# Mutations of a nanobody against the phosphocarrier protein HPr

The target was the bacterial phosphocarrier protein HPr.

Target sequence: MKIVTGIVKANNGLTARLSTQIVAEANRFKSKCTIKVMDEEADLKSIMNVMALVVPTGNKFSIIIEGDDEEKAELAFNKLLPEIDLQ

Starting nanobody, numbered sequentially along the chain: EVQLVESGGGLVQPGGSLRLSCAASDYTFSTSVMGWYRQAPGKGREFVAAIKRNGITIYADSVKGRFTISRDNSKNTVYLQMNSLRAEDTAVYYCAAVPRGSLIEDYWGQGTQVTVSS

The predicted pose of the binder on its target:
């Protein structure tokens, strides 16, 4: 199990465009990817589940990764998140 | 209990248009997100479009500019206007919904066939 943490720094929170990017990254890996924000969880491979989340600017989030390729997925998210202001 | 019912599929010529509808069987069923997926023969299920209660939309790149998703929150209904249809749009189109208050449970319709004959 790997855990990647971040804070939403993007001006409008987790927008539809940012959601598309992070979901696309998650779908590159076979590992289960779950995003957690406060008391809510969503399947990070489902664009509709991620769209249902409310992730205001300034909130912390966690990406929980479990699977055979979890190390590769962790590296990919650590590279992606700063590029899209989700660190 | 709650059912998503798709309608509006059919056979159309390339360049034609179709409008798909999907309604929840219980009008008190409230969703945060509704959307459409499609599955062509021998392929995996592909995301098409989704819309939030507040009207924010996401489209797959392959349909952007040709398809328009909309919703009527008072009827728990989502629509997909499909214009400039191509042979590669041929698929079974599935309605999907995320209920309000639940982010881990997706509801799915049984699908409606769209066929674009070349």
């Amino acid at each position: 199990m790997k855990i990647v943490t971040g804070i939403v720094k993007a001006n409008n929170g987790l927008t539809a465009r940012l959601s598309t990017q992070i979901v696309a990254e998650a779908n590159r890996f076979k590992s289960k990817c779950t995003i957690k924000v406060m008391d809510e969880e969503a399947d990070l491979k489902s664009i509709m589940n991620v769209m249902a989340l409310v992730v205001p600017t300034g909130n912390k989030f966690s990406i929980i990764i479990e699977g055979d390729d979890e190390e590769k997925a962790e590296l990919a998210f650590n590279k992606l998140l700063p590029e899209i202001d989700l660190q | 209990e709650v059912q998503l019912v798709e309608s509006g599929g059919g056979l159309v010529q390339p360049g034609g248009s179709l409008r798909l509808s999907c309604a929840a069987s219980d009008y008190t069923f409230s969703t945060s997100v509704m959307g459409w997926y499609r599955q062509a023969p021998g392929k995996g299920r592909e995301f098409v479009a989704a819309i939030k209660r507040n009207g924010i939309t996401i489209y797959a790149d392959s349909v952007k500019g040709r398809f328009t998703i909309s919703r009527d929150n008072s009827k728990n209904t989502v629509y997909l206007q499909m214009n400039s249809l191509r042979a590669e749009d041929t698929a079974v189109y599935y309605c999907a919904a995320v209920p309000r208050g639940s982010l881990i449970e997706d509801y799915w319709g049984q699908g409606t066939q769209v066929t674009v004959s070349s």

All structures and outcomes described here were computed, and none was measured experimentally.

## I to L at position 58, A to G at 97, L to I at 103 and D to S at 106

When these mutations were introduced into the binder, predicted binding held steady, so the parent sequence was retained. In CDR2, L58 kept contact with target I47 and M51 but lost A16. In CDR3, I103 still lay against target E40, A52 and L53, adding E41 and a backbone hydrogen bond to N49. S106 preserved aspartate's hydrogen bond to target N49, suggesting that this bond needed no charge.

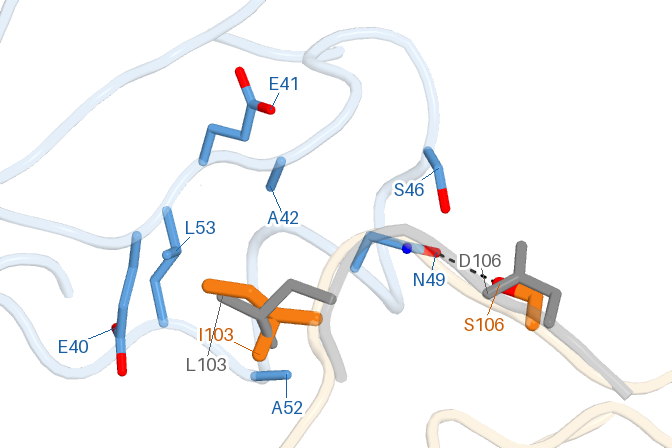
L to I at 103 and D to S at 106 near target E40, N49 and L53, with old side chains gray, new ones orange and target residues blue. Throughout, dashed lines are the polar contacts of just the one model drawn; some don't hold up in repeat predictions, and the text doesn't count them.

## G to A at position 35 and A to K at 50

These substitutions greatly reduced predicted affinity and were discarded. In the parent, G35 of CDR1 grazed target M48, while A50 of CDR2 packed against target M48 and M51. The variant could not be placed reliably on HPr, but a long, charged lysine would plausibly fit poorly against these nonpolar side chains.

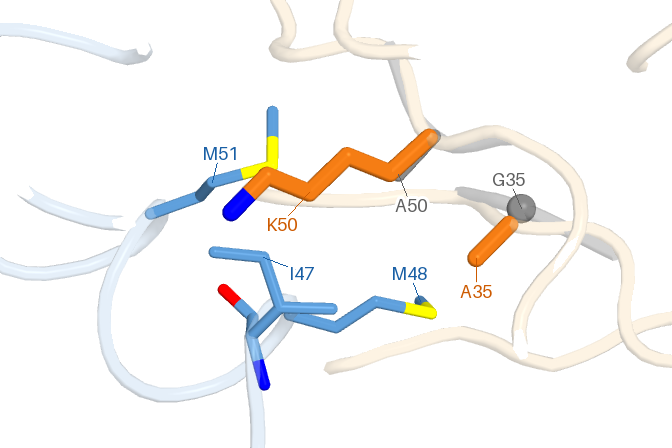
A to K at 50 and G to A at 35, overlaid on the parent pose beside target I47, M48 and M51.

## A to V at position 50 and A to L at 96

This pair rendered the binder far less sticky in the model, and no dependable complex emerged. Both parent alanines, in CDR2 and CDR3 respectively, touched target M48. Because the replacements were also hydrophobic, crowding around that methionine seemed a likelier explanation than polarity.

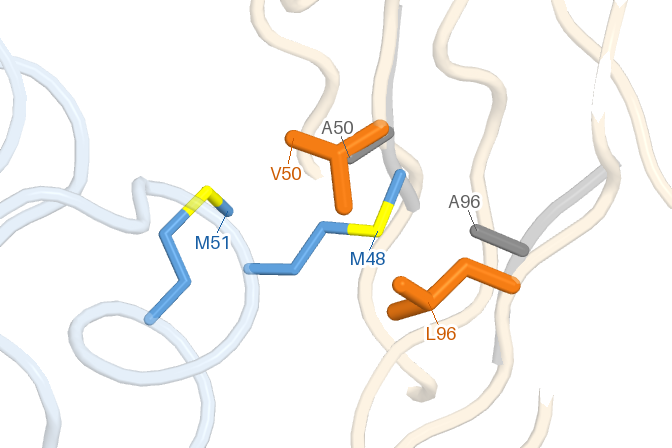
A to V at 50 and A to L at 96 beside target M48 and M51.

## A to F at position 96, A to I at 97, L to Y at 103 and D to L at 106

Predicted binding was much weaker than for the parent sequence, and the binding geometry was unresolved. The mutations enlarged two CDR3 alanines near target M48, placed a ring where L103 had met target E40, A52 and L53, and removed the side chain that hydrogen-bonded to target N49. Their effects could not be separated.

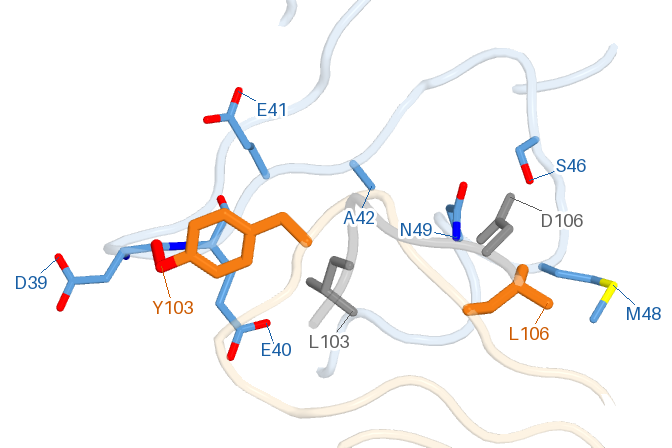
L to Y at 103 and D to L at 106 near target E40, M48 and N49.

## V to L at position 33 and I to N at 104

With this variant, binding was expected to decrease. V33 of CDR1 had nestled among target M48, M51 and A52, whereas I104 of CDR3 had only brushed target E41 and N49. The longer leucine may have overfilled its site, although no trustworthy structure was available to confirm this.

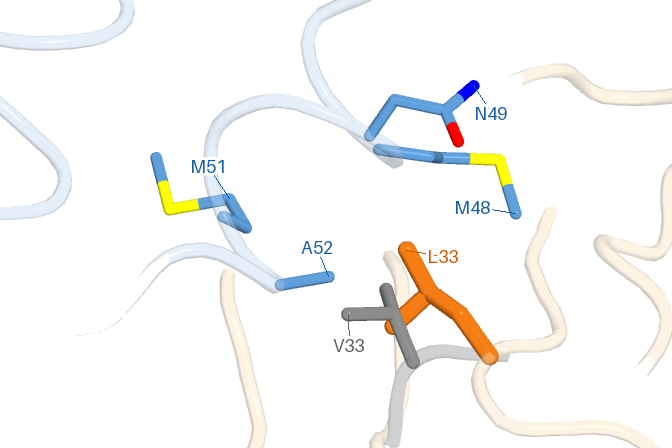
V to L at 33 beside target M48, M51 and A52.

## V to L at position 33, G to L at 35, L to F at 103 and D to N at 106

Introducing these mutations gave looser predicted binding and an uncertain placement. Asparagine could in principle have kept the hydrogen bond to target N49. The other replacements all added bulk, two of them near target M48, so steric interference was again a possible cause.

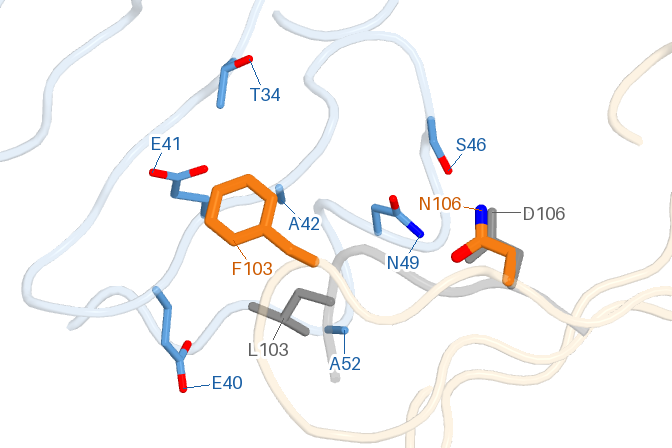
L to F at 103 and D to N at 106, overlaid on the parent pose near target E40, N49 and A52.

## A to K at position 50 and T to Q at 57

The substitutions sharply lowered predicted affinity, leaving no credible bound structure. T57 of CDR2 had made only marginal contact with target A16. Since lysine at 50 had now accompanied large losses with different partners, it was the stronger suspect, probably being too large and polar for target M48 and M51.

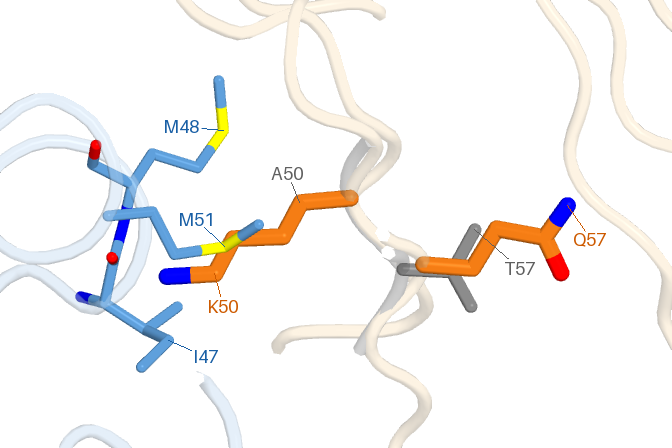
A to K at 50 and T to Q at 57, overlaid on the parent pose with target I47, M48 and M51.

## I to V at position 56, I to V at 58, A to Q at 97 and L to M at 103

These mutations left the modelled binder about as sticky as the parent, which was kept. V58 lost target I47 but retained A16 and M51, while Q97 made no persistent contact. M103 shifted to target E41 and A42, and the binder's R100 gained a salt bridge with target E40. CDR3 apparently had more than one workable arrangement along this acidic strand.

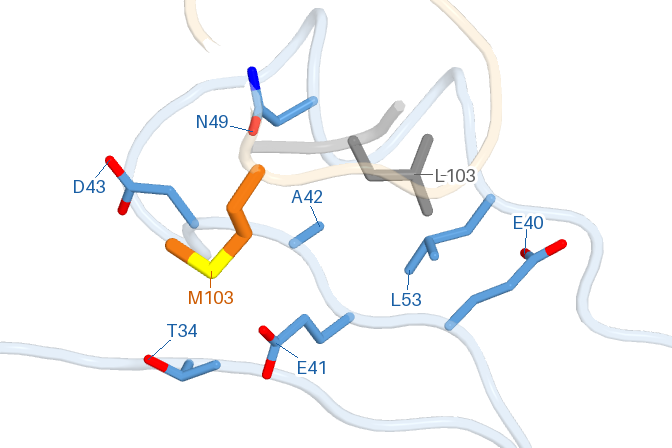
L to M at 103 near target E40, E41, A42 and L53.

## M to V at position 34 and G to I at 35

The prediction was markedly weaker binding, with no well-defined complex. Both CDR1 residues had touched target M48 only lightly. Replacing glycine with a branched side chain may have taken space that this methionine needed, although the mutation at 34 could also have disturbed the nanobody's own core.

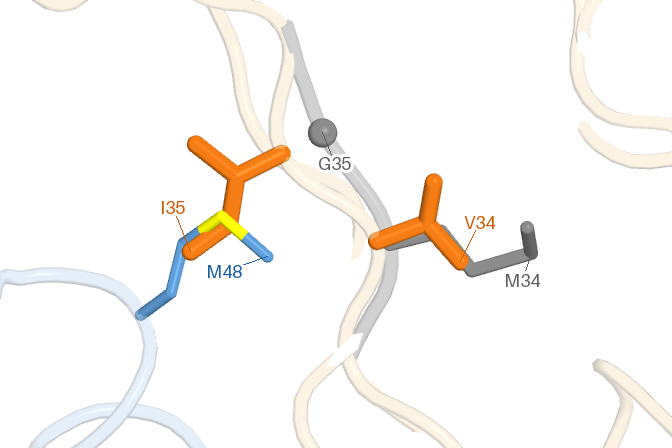
G to I at 35 and M to V at 34, overlaid on the parent pose beside target M48.

## I to W at position 56 and D to N at 106

For this variant, binding was expected to stay level, and the parent sequence stood. Whereas I56 had skimmed target A16 and M51, W56 packed against target T15 and A16, so this part of CDR2 had room for a large ring. N106 maintained the hydrogen bond to target N49 without a charge.

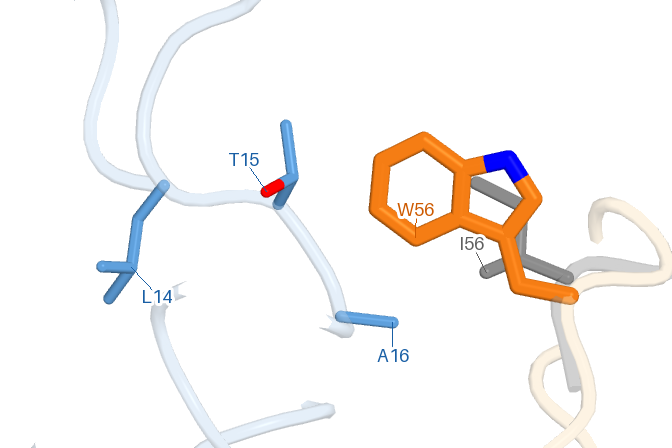
I to W at 56 beside target L14, T15 and A16.

## L to V at position 103 and I to V at 104

When both valines were introduced, predicted binding was essentially unchanged, and neither was adopted. V103 retained target E40, A52 and L53 and added E41, against which V104 also packed. Shorter aliphatic side chains thus appeared adequate here, without offering an advantage.

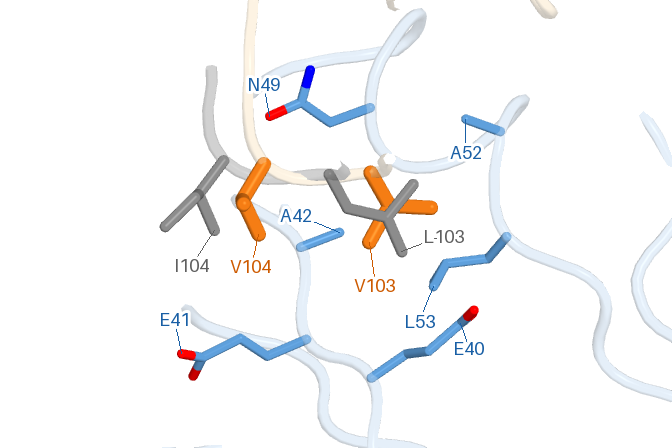
L to V at 103 and I to V at 104 near target E40, E41, A52 and L53.

## I to V at position 58 and L to H at 103

These substitutions enhanced predicted affinity, and the variant became the parent sequence. H103 kept leucine's contacts with target E40, A52 and L53 and added a hydrogen bond to E40, as suits a polar ring beside a carboxylate. V58 retained only target M51. The hydrogen bond was a plausible source of the gain, but neither mutation was tested alone.

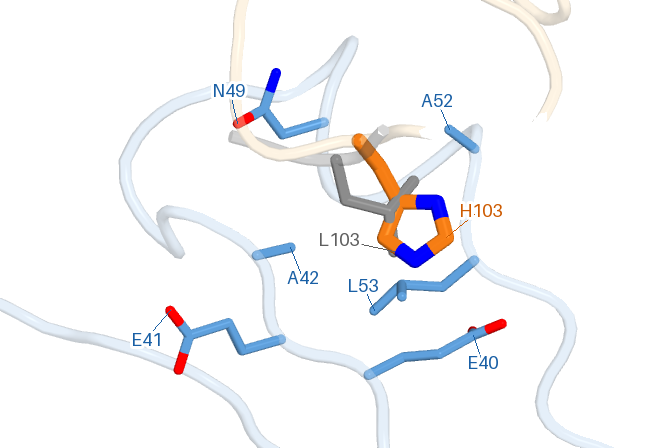
L to H at 103 beside target E40, A52 and L53.

## I to V at position 51, K to R at 52, A to T at 97 and V to A at 98

This combination made the binder less sticky in the model and was set aside. In CDR2, R52 still touched target M51 but lacked lysine's hydrogen bond to its backbone, and V51 lost a faint contact with the same residue. In CDR3, A98 offered target M48 less nonpolar surface than valine had. Any of these changes could have contributed.

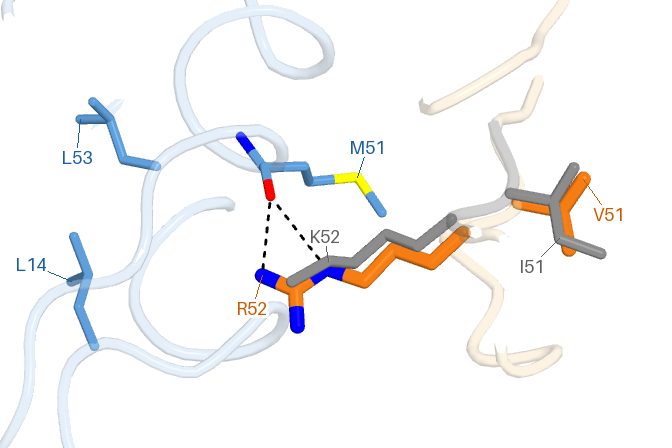
K to R at 52 and I to V at 51 near target L14, M51 and L53.

## K to R at position 52, I to D at 56, H to Y at 103 and I to L at 104

Predicted binding was about equal to that of the parent, which remained in place. This time R52 hydrogen-bonded to the backbones of target L14 and M51, showing that arginine could serve as a donor here. Y103 lost histidine's contacts, L104 moved from target E41 to A42, and D56 touched the target only lightly. Gains and losses may have cancelled.

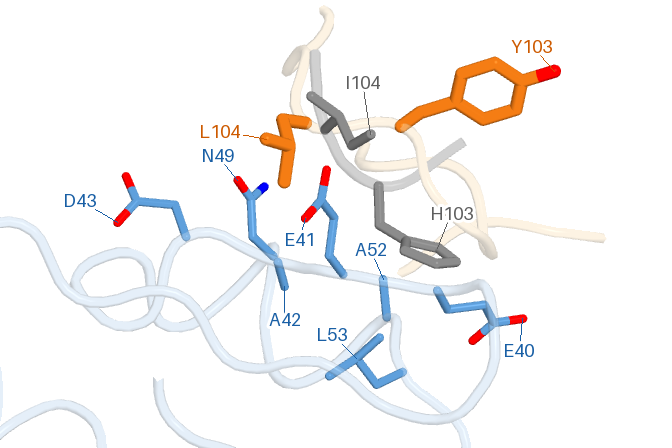
H to Y at 103 and I to L at 104 near target E40, E41 and A42.

## G to I at position 35, K to R at 52, H to Y at 103 and D to P at 106

With these mutations, binding was expected to fall steeply, and no reliable structure was obtained. R52 and Y103 had just been tolerated, which directed suspicion toward the other two. Isoleucine may have crowded target M48, while proline could not reproduce the side-chain hydrogen bond to target N49 and may have distorted CDR3.

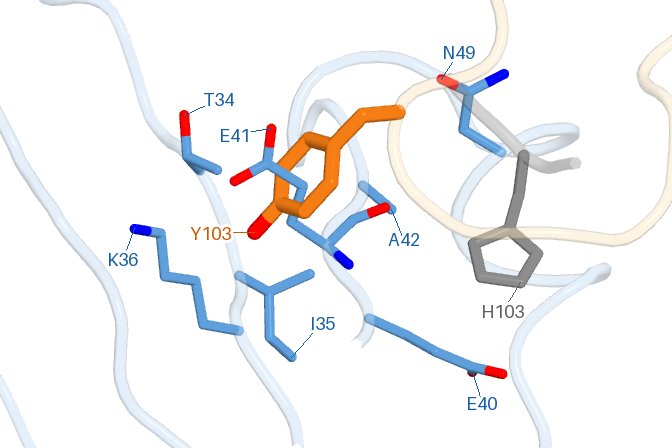
H to Y at 103, overlaid on the parent pose near target E40, E41 and N49.

## S to R at position 30, G to S at 101, H to P at 103 and E to R at 105

Introducing this set produced tighter predicted binding, and all four mutations were carried forward. The contacts explained little: R30, S101 and P103 had no stable target partners, and R105 only grazed target N49. The binder's S102, however, took over hydrogen bonding to target E40. Proline may have reshaped the loop, and the added positive charge may have complemented the target's acidic strand.

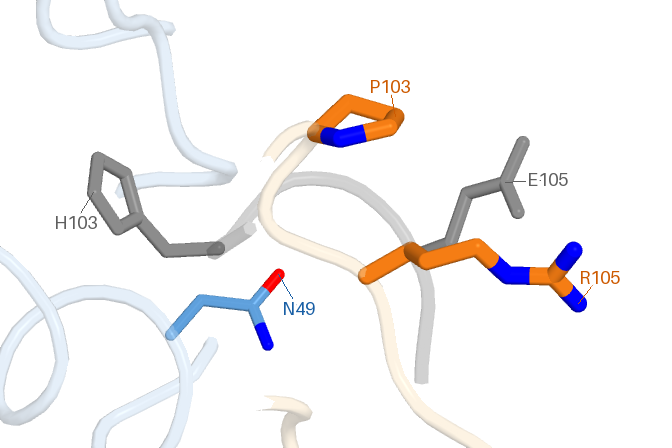
H to P at 103 and E to R at 105 near target N49, with the previous binder overlaid on the new pose.

## V to R at position 33 and V to D at 58

These substitutions severely reduced predicted affinity, and the variant had no convincing placement. V33 had contacted target M48, M51 and A52, and V58 had contacted target M51. Both mutations brought a charge to this hydrophobic surface, where shedding its surrounding water would probably be costly.

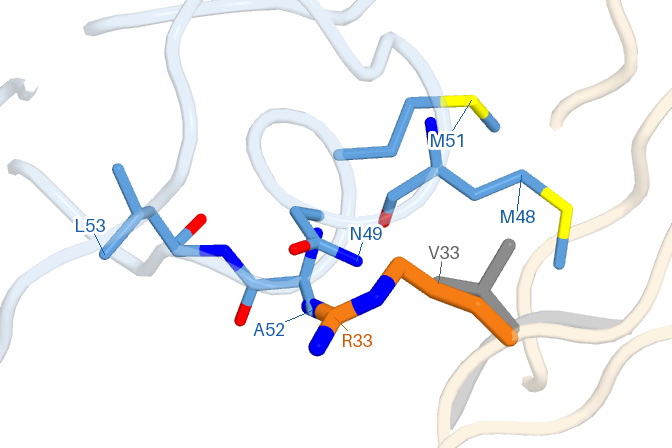
V to R at 33, overlaid on the parent pose beside target M48, M51 and A52.

## V to I at position 33 and S to Y at 102

The pair rendered the binder much less sticky in the model and was rejected. I33 kept valine's target partners, but the binder's A50 lost contact with target M51, hinting that even slight extra bulk disturbed the fit. Y102 rested against target E40 without serine's hydrogen bond. Either mutation could have been responsible.

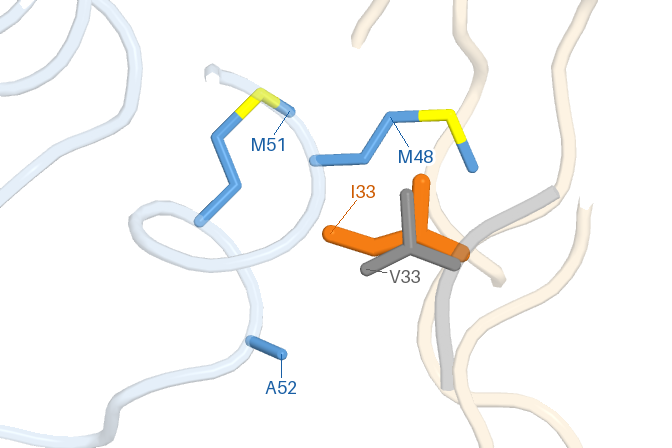
V to I at 33 beside target M48, M51 and A52.

## I to E at position 56 and D to M at 106

Predicted binding improved on the parent sequence, and both mutations were kept. Where isoleucine had made only glancing contact, E56 packed on target A16 and hydrogen-bonded to its backbone. M106 exchanged the hydrogen bond to target N49 for packing against M48, a good match for a flexible, nonpolar side chain. The binder's V58 regained target A16 and P103 reached target E40, while K52 and S102 lost their hydrogen bonds. The individual contributions remained unresolved.

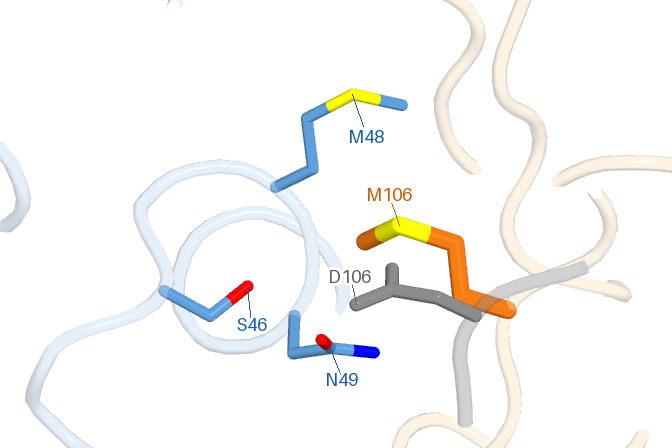
D to M at 106 beside target S46, M48 and N49.

## The resulting design

This last variant was the best overall, with a confidently modelled interface and far stronger predicted binding than the starting nanobody. It carried R30, E56, V58, S101, P103, R105 and M106.

Final sequence: EVQLVESGGGLVQPGGSLRLSCAASDYTFRTSVMGWYRQAPGKGREFVAAIKRNGETVYADSVKGRFTISRDNSKNTVYLQMNSLRAEDTAVYYCAAVPRSSPIRMYWGQGTQVTVSS

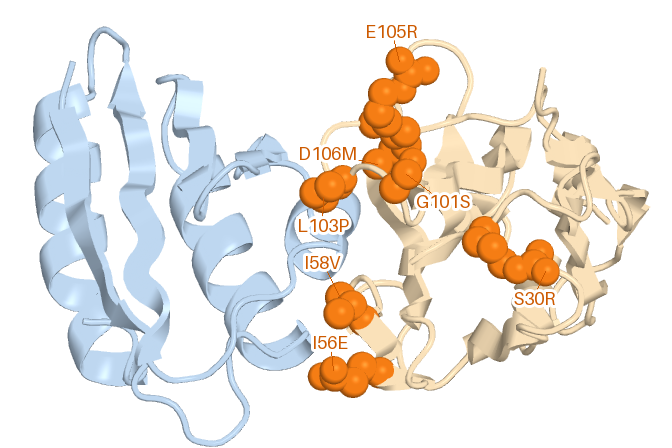
The final complex, with the target pale blue, the binder pale orange and side chains that differ from the start as orange spheres.

## What the predictions favored against HPr

The interface centred on the helical target residues I47, M48, M51 and A52. The predictions favored meeting them with compact, nonpolar binder residues at V33, A50, V58, A96 and V98, with glycine left at 35. Framework Y37 and F47 covered target M48 and I47 respectively, while K52 lay against target M51 and M106 against target M48.

Polar interactions were favored around this patch. The binder's E56 accepted a hydrogen bond from the backbone of target A16, and the CDR3 backbone at P103 and R105 bonded to target N49. Position 103 tolerated varied side chains near target E40, and position 106 could hold either a polar partner for target N49 or a methionine reaching M48.

The features to avoid were added bulk at binder positions 33, 35, 50 and 96, and charge facing the target's methionines. Every variant that enlarged one of those positions was predicted to bind more weakly, although each also carried other mutations.